The target is a prophage tail fiber N-terminal domain-containing protein from Yersinia.

Target sequence: MSILVSGVLMDPAGRPISEAQITLTAIANSLSVLNGFSATVETDSAGHYGITLAVGSYSIGIAAEGRNHIYGAITLDDTTGPSTLNQLLKQQIMESEVTPDVILYFRQIQQQVANDLSTVKVLEGRATDAAGSASASRDAAQQYATGLAEAVASAKAYRDQAERDAVTATLGAASATLSKDAATVSQQASAQSENNARQYRDEAKQAATTAAEDA

Starting binder sequence: MSLIELLRESAERLEEMIEEFSEKAERIEEDDPYNNAIYMVFGEDLHEMLKEVREELEKLERRERR

Here is the predicted structure of the unmutated complex.
Amino acid sequence: MSILVSGVLMDPAGRPISEAQITLTAIANSLSVLNGFSATVETDSAGHYGITLAVGSYSIGIAAEGRNHIYGAITLDDTTGPSTLNQLLKQQIMESEVTPDVILYFRQIQQQVANDLSTVKVLEGRATDAAGSASASRDAAQQYATGLAEAVASAKAYRDQAERDAVTATLGAASATLSKDAATVSQQASAQSENNARQYRDEAKQAATTAAEDA
Amino acid sequence: MSLIELLRESAERLEEMIEEFSEKAERIEEDDPYNNAIYMVFGEDLHEMLKEVREELEKLERRERR
């Protein structure tokens, strides 16, 4: 079984280490590899490396920039998936019985930064939600104020129309009274004419009677 | 303290630790496999954390400018 070990080789300042020779030397016999077997890979101009290794334990040497240092050992077994060299070395460091003060300090900083990031993300989300709620409330208040202004305008229009209708009704009532009075005067004039006509008829009848007797 | 100031302080602490790791790695005169590995491995983790802090800082600074 073979495992891909690949990644970018970087120094502690985060700079890629180009043209480095990574040498992996088997340090125990296994079913897949003999003690002393050695494989070498070179990093490219961007620090990339890649090599496929059989399961086993390997000592790691890195030659770069005129220095050749041993970086410890890695173990690859049948549960190991594709990995970077740093992931494998980190596993070795974490399995050590002694935890150096520098790792404890690093973990303290790691935890503090993670907590700060989490706090910032939560508070930023709350601020965004609050701003959205305030904006929605403002929009609702504006819609309500507009509706009230429209209702007031409508009420004023109805009041003005009612005032105009009242004036019209008053003028109509006055006109009806004038028409009634004119009709009363006309009825009185007709009644007077009727009485006058009756009086003339009676006078004519009397004159006719008188003329017949004189005679 | 503002959220921007909090993250700036976090970035400064990470930058200081990266510098410390770089200085210590340069001073290794004897072959010391354990410390060679520690500075290389955790140096990478420090840079990943710094990237995350800087990304969130940039987000907050953009929002404050709006």

All structures and binding outcomes here come from computation, and none has been measured.

What does Leu7→Val + Ile18→Phe + Pro33→Phe + Met40→Leu do to the starting binder, our first parent? Predicted binding is greatly reduced, so the parent stays. Its Leu7 rests on target Val120, while Pro33 and Met40, in its second helix, cover a target strand at Tyr71. The variant has no reliable pose, so the swap responsible cannot be identified.

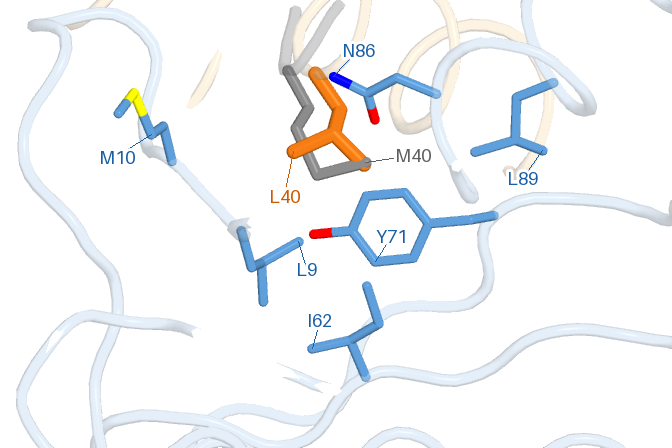
Met40→Leu near target Leu9, Ile62 and Tyr71, with the old side chain gray, the new one orange and target residues blue, as in every close-up. Dashes in these pictures mark polar contacts in a single prediction; the discussion ignores those that don't recur across predictions.

How does Leu6→Ile fare in the binder's first helix? The design is predicted to bind more tightly and becomes the parent. Leu6 lies against target Asp116, and isoleucine adds Val120. Branching nearer the backbone probably suits this stretch of target helix, even though binder Tyr34 loses hydrogen bonds elsewhere.

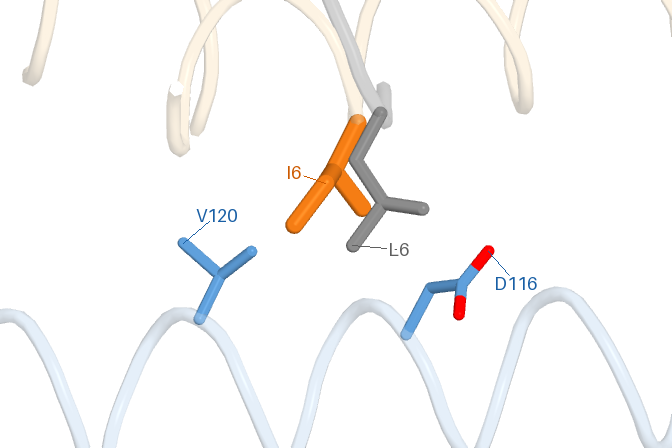
Leu6→Ile beside target Asp116 and Val120.

What follows from Ile18→Phe + Ser22→Ile + Tyr39→Met + Glu52→Ile? The modelled interaction gets much weaker, and the swaps are dropped. In the parent, Ile18 and Ser22 face the target's Pro12–Ala13 loop, Tyr39 only grazes the target, and Glu52 meets target Leu117. Larger side chains might crowd that loop, but no dependable pose emerges to show it.

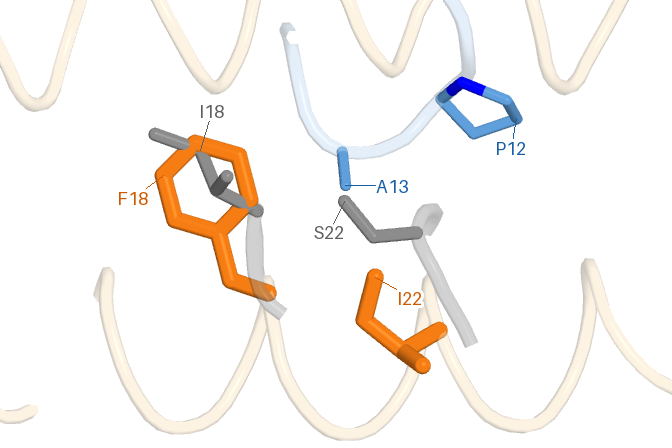
Ser22→Ile and Ile18→Phe near target Pro12 and Ala13.

Where does Ile18→Met + Phe42→His + Glu44→Gln + Lys59→Arg lead? Predicted binding is reduced, leaving the parent in place. Met18 reaches target Ala13, Gln44 keeps the hydrogen bond to target Asn86, and Arg59 gains a salt bridge to target Glu124. However, His42 puts a polar ring against the target's nonpolar Ile103 and Phe106, which may outweigh those gains.

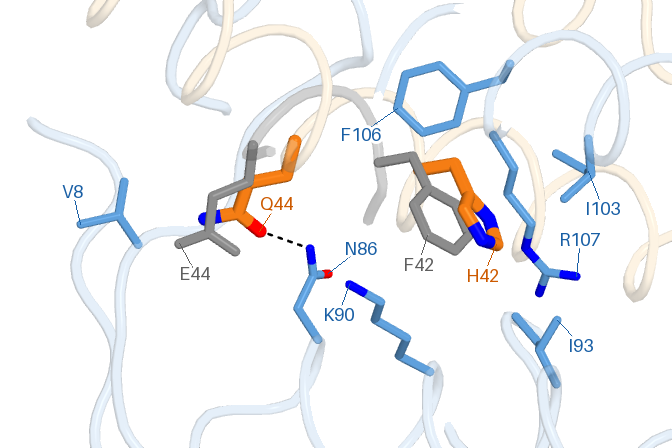
Phe42→His and Glu44→Gln among target Asn86, Lys90, Ile103 and Phe106.

What about Ser10→Asn + Phe21→Ile + Asn36→Tyr + Phe42→Leu? This variant is predicted to bind far more weakly and is discarded. Asn10 still hydrogen-bonds to target Asp116, but Ile21 trades target Pro12 and Val102 for Phe106, and Leu42 keeps only Phe106. Tyr36 loses asparagine's hydrogen bond to the backbone of target His69, possibly loosening the hold on that strand.

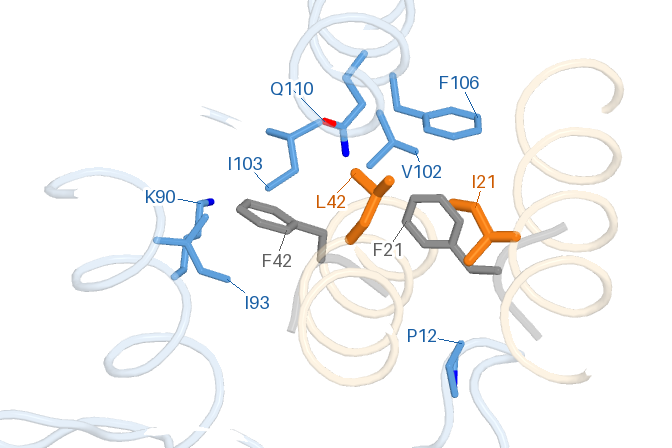
Phe42→Leu and Phe21→Ile with target Pro12, Val102, Ile103 and Phe106.

How does the first helix take Leu7→Tyr + Arg13→Lys + Glu20→Tyr + Ala25→Leu? Predicted binding falls sharply, and the parent is retained. Tyr7 adds target Leu117 and Leu25 adds target Tyr71, while Tyr20 hardly reaches the target. Lys13 loses arginine's hydrogen bond to target Gln112, and binder His47 loses its bonds to the backbone of target Pro12 and Gly14. The extra bulk may shift the binder away from these polar partners.

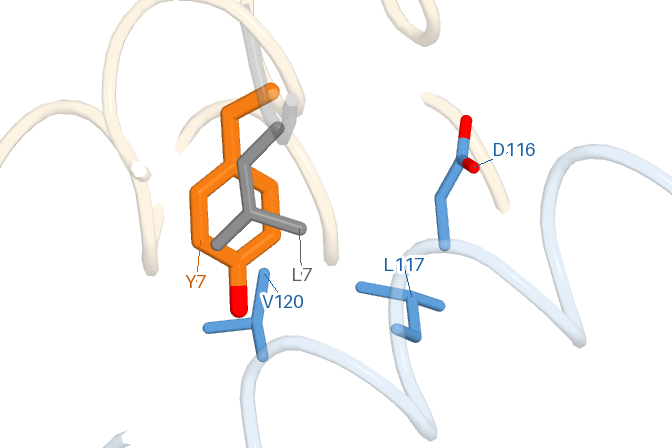
Leu7→Tyr beside target Asp116, Leu117 and Val120.

What comes of Ile6→Thr + Asn36→Ile + Met40→Ser + Glu44→Arg? The modelled interaction gets far weaker, so nothing carries forward. No trustworthy pose is found. Threonine and serine offer less nonpolar surface where the parent covers target Val120, Leu9 and Ile70, and isoleucine cannot make Asn36's side-chain hydrogen bond. Any of these could matter, as could reversing the charge beside target Asn86.

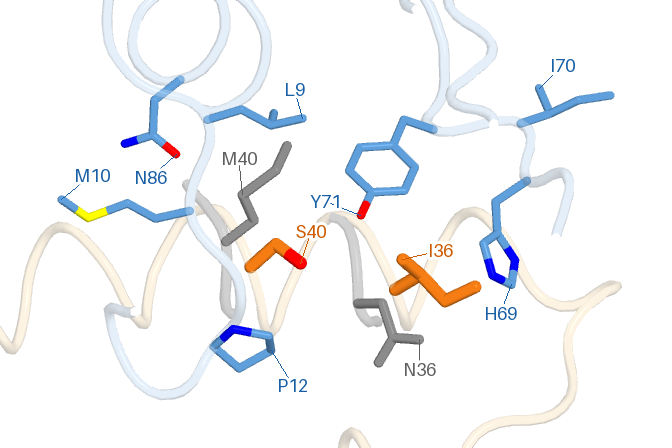
Met40→Ser and Asn36→Ile near target Leu9, His69, Ile70 and Tyr71.

What does Pro33→Arg do at the start of the second helix? The design is predicted to bind more weakly, and proline stays. Arginine still lies on target Ile70 and Tyr71, but the backbone hydrogen bond to Tyr71 disappears. A long, charged side chain may hinder the close approach of the two backbones.

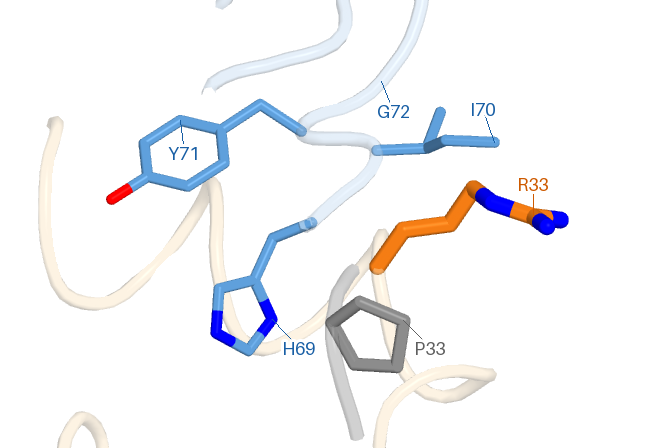
Pro33→Arg along target His69, Ile70, Tyr71 and Gly72.

How does Leu3→Pro + Glu29→Ser + Pro33→Ala + Phe42→Leu compare with the parent? Predicted binding is improved, and all four swaps carry forward. Pro3 keeps target Val120 and Leu123, while Ser29, in the binder's loop, just brushes target Asn68. Small Ala33 preserves the backbone bond to target Tyr71. Leu42 gives up target Lys90 but remains a nonpolar partner for Ile103 and Phe106. It also appeared in a rejected round, so its company probably matters, and no single swap earns the credit.

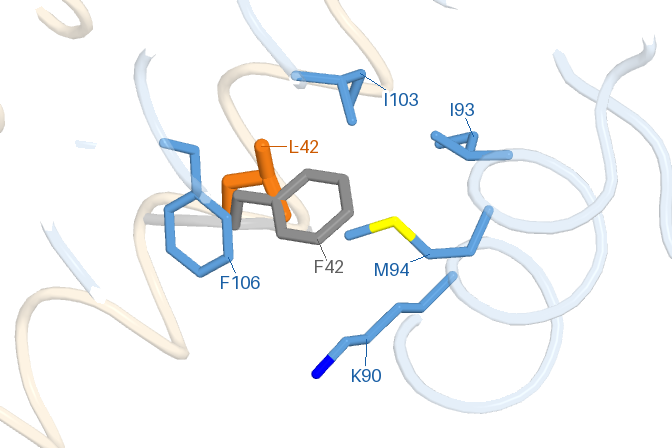
Phe42→Leu among target Lys90, Ile103 and Phe106.

What happens with Glu20→Met + Ser22→Val + Ala25→Ser + Asp45→Glu? The modelled interaction gets stronger, making this the new parent. Met20 settles on target Tyr105 and Val22 on target Pro12 and Ala13, where their polar predecessors made only glancing contact. Ser25 stays on target Pro12. The longer Glu45 keeps the salt bridge to target Lys90 and now also lies along that side chain. Better nonpolar coverage plausibly explains the group's gain.

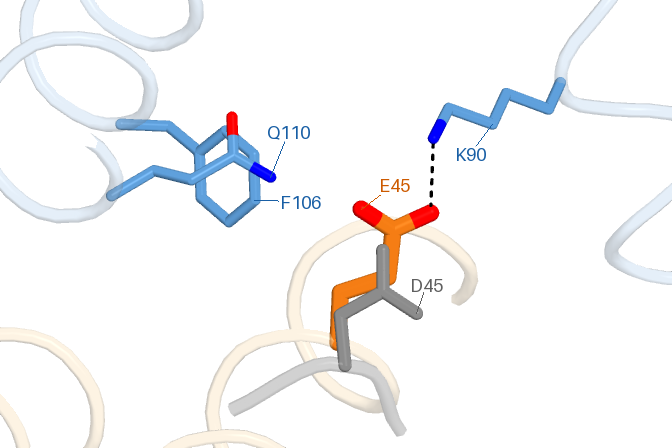
Asp45→Glu with target Lys90, Phe106 and Gln110.

What is the effect of Val53→Phe in the second helix? The variant is predicted to bind much more weakly, so valine remains. Valine scarcely reaches target Val113, whereas the ring presses on target Asp116 and Leu117. Binder Leu14 loses target Ile109, and binder His47 loses its bond to target Pro12. The ring may be wedging the partners apart, so added contact need not help.

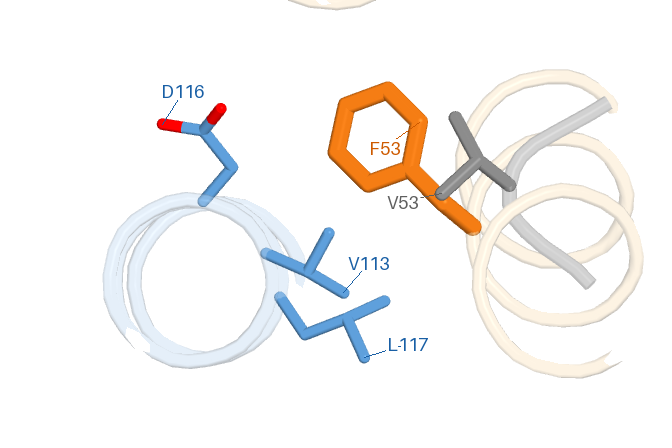
Val53→Phe beside target Val113, Asp116 and Leu117.

How does Ser10→Leu + Tyr34→Ile + Asn36→Ile + Leu60→Ser turn out? Predicted binding is heavily reduced, and the parent stands. Leu10 and Ile36 forfeit hydrogen bonds to target Asp116 and the target Ile70 backbone. Tyr34 spans target Ile93, Ser96 and Pro100, but isoleucine makes no lasting contact there. Ser60's new bond to target Glu124 apparently cannot compensate.

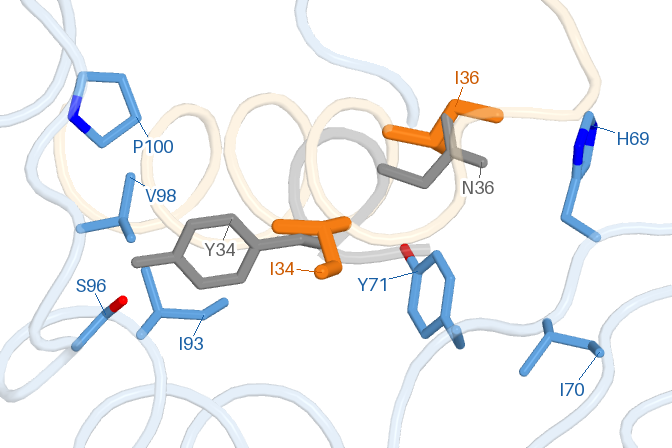
Tyr34→Ile and Asn36→Ile near target Ile70, Tyr71, Ile93, Ser96 and Pro100.

What does Ile6→Leu + Ser10→Ile + Glu30→Asp + Met40→Phe bring? The modelled interaction weakens greatly, and the swaps are set aside. Leu6 surrenders target Val120, undoing an earlier gain, and Ile10 cannot hydrogen-bond to target Asp116. In the binder's loop, Asp30 adds a salt bridge to target Arg67. Phe40 reaches further, to target Leu9, Met10 and Ile17, but a rigid ring may fit less comfortably than flexible methionine.

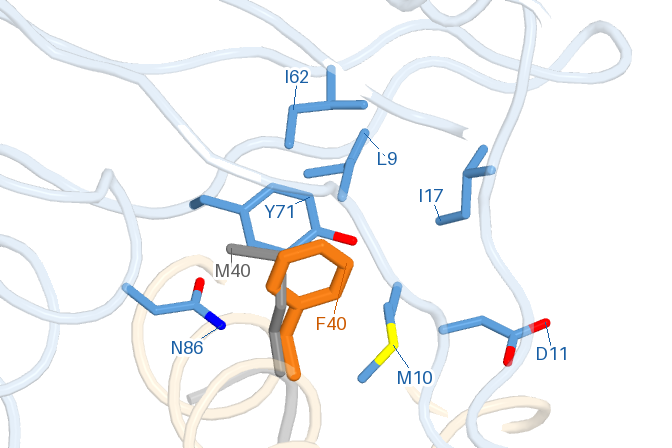
Met40→Phe among target Leu9, Met10, Ile17, Ile62 and Tyr71.

What does His47→Asn change, midway along the second helix? Predicted binding is essentially unchanged, and histidine is kept. Histidine hydrogen-bonds to the backbone of target Pro12 and Gly14. Asparagine retains the Pro12 bond and still touches Gly14, which suggests that a smaller polar group can serve this loop.

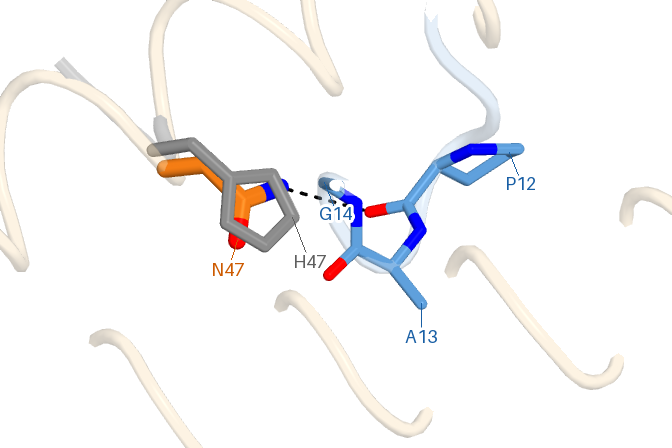
His47→Asn beside target Pro12, Ala13 and Gly14.

Where does Ala37→Ser + Tyr39→Asp + Val41→Glu + Arg63→Leu leave the design? It is predicted to bind far more weakly, so the parent continues. No credible pose results, leaving the cause uncertain. The parent's Ala37 and Val41 cover target Ile93, with Val41 also against Leu89, so polar replacements could be costly to bury. Leucine also cannot make Arg63's salt bridge to target Glu124.

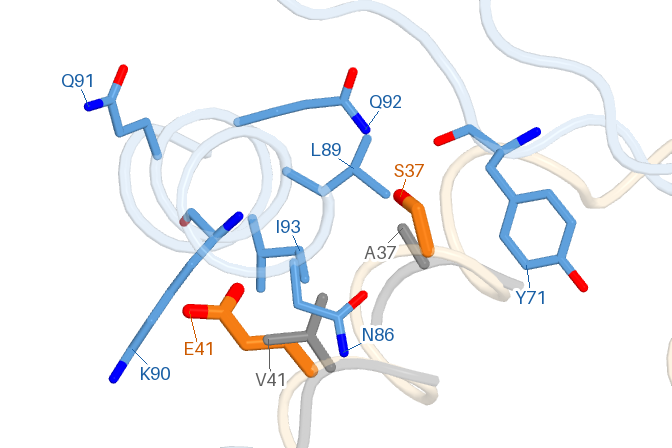
Val41→Glu and Ala37→Ser, laid onto the parent's pose, near target Leu89, Lys90 and Ile93.

What results from Glu30→Lys + Asp31→Leu + Tyr39→Phe + Glu56→Tyr? Predicted binding drops steeply, and none is adopted. Leu31 gains target Ile70, Phe39 stays marginal, and Tyr56 replaces a like-charge encounter with target Glu124 by a hydrogen bond. But Lys30 brings positive charge to target Arg67 and loses the backbone bond to Ile70, which may unsettle the binder's loop.

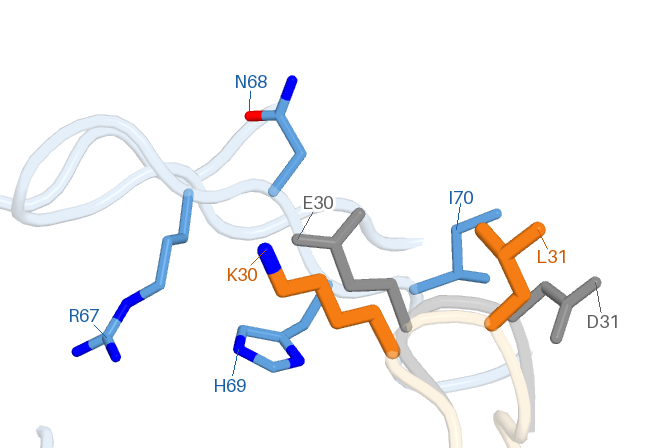
Glu30→Lys and Asp31→Leu along target Arg67, Asn68, His69 and Ile70.

How does Leu7→Ile + Glu30→Ile + Glu52→Asp + Glu56→Val perform? The modelled interaction gets weaker, and the parent is kept. Ile7 holds target Val120, and Val56 removes the like charge near target Glu124. Ile30 preserves the backbone bond to target Ile70 but leaves Asn68, while the shorter Asp52 loses target Leu117. These modest losses may add up, though the contacts single out no cause.

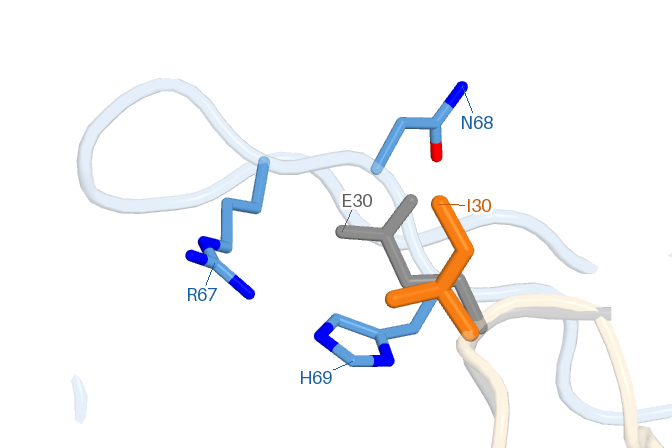
Glu30→Ile beside target Arg67, Asn68 and His69.

What is the outcome of Ile6→Leu + Glu30→Ile + Tyr39→Trp + Leu42→His? Predicted binding is greatly reduced, and the swaps are rejected. Leu6 again loses target Val120, and Ile30 loses target Asn68. Trp39 moves onto target Ile103 and Phe106, while His42 leaves Phe106 and hydrogen-bonds to target Arg107. As before, histidine may be too polar for this patch.

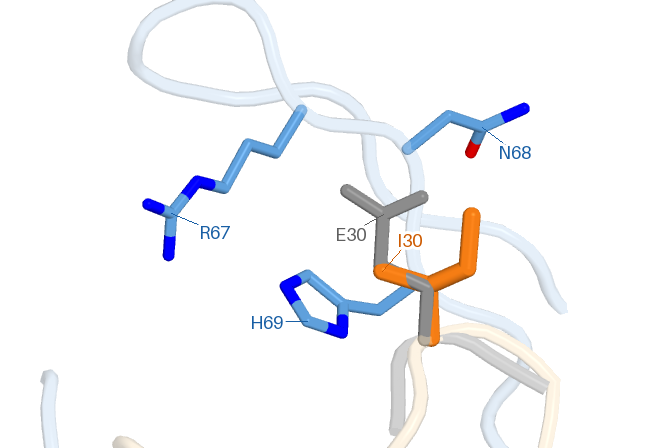
Glu30→Ile with target Arg67, Asn68 and His69.

The best design overall carries Leu3→Pro + Leu6→Ile + Glu20→Met + Ser22→Val + Ala25→Ser + Glu29→Ser + Pro33→Ala + Phe42→Leu + Asp45→Glu. It is predicted to bind much more tightly than the starting binder, with a confidently modelled interface.

Final binder sequence: MSPIEILRESAERLEEMIEMFVEKSERISEDDAYNNAIYMVLGEELHEMLKEVREELEKLERRERR

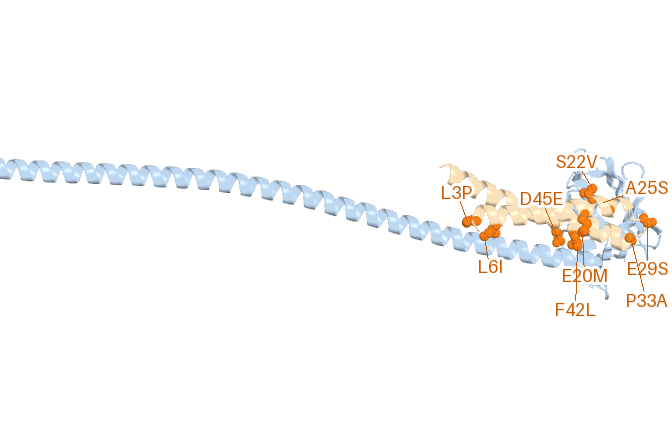
The whole final complex, with the target pale blue, the binder pale orange and side chains that differ from the start as orange spheres.

For this target, the predictions favor nonpolar coverage of the helix running from Val102 to Leu123. Binder Ile6 and Leu7 meet target Val120, Leu14, Met17 and Met20 cover target Tyr105 through Val113, and Leu42 sits on target Ile103 and Phe106. Binder Tyr34, Ala37, Ile38 and Val41 surround target Ile93, while Val22 covers the target's Pro12–Ala13 loop.

Along the target strand from Asn68 to Tyr71, they favor Glu30 with its backbone hydrogen bond, alanine or proline at 33, polar Asn36 and flexible Met40 in the binder. Other polar partners are binder Ser10 for target Asp116, binder Glu45 for target Lys90, and histidine or asparagine at 47 for the target's Pro12 backbone.

Single swaps argue for isoleucine over leucine at binder position 6, and against arginine at 33 or phenylalanine at 53. More tentatively, since these swaps came in groups, the predictions disfavor histidine at 42, charge at 41, lysine at 30, and nonpolar replacements for Ser10 or Asn36.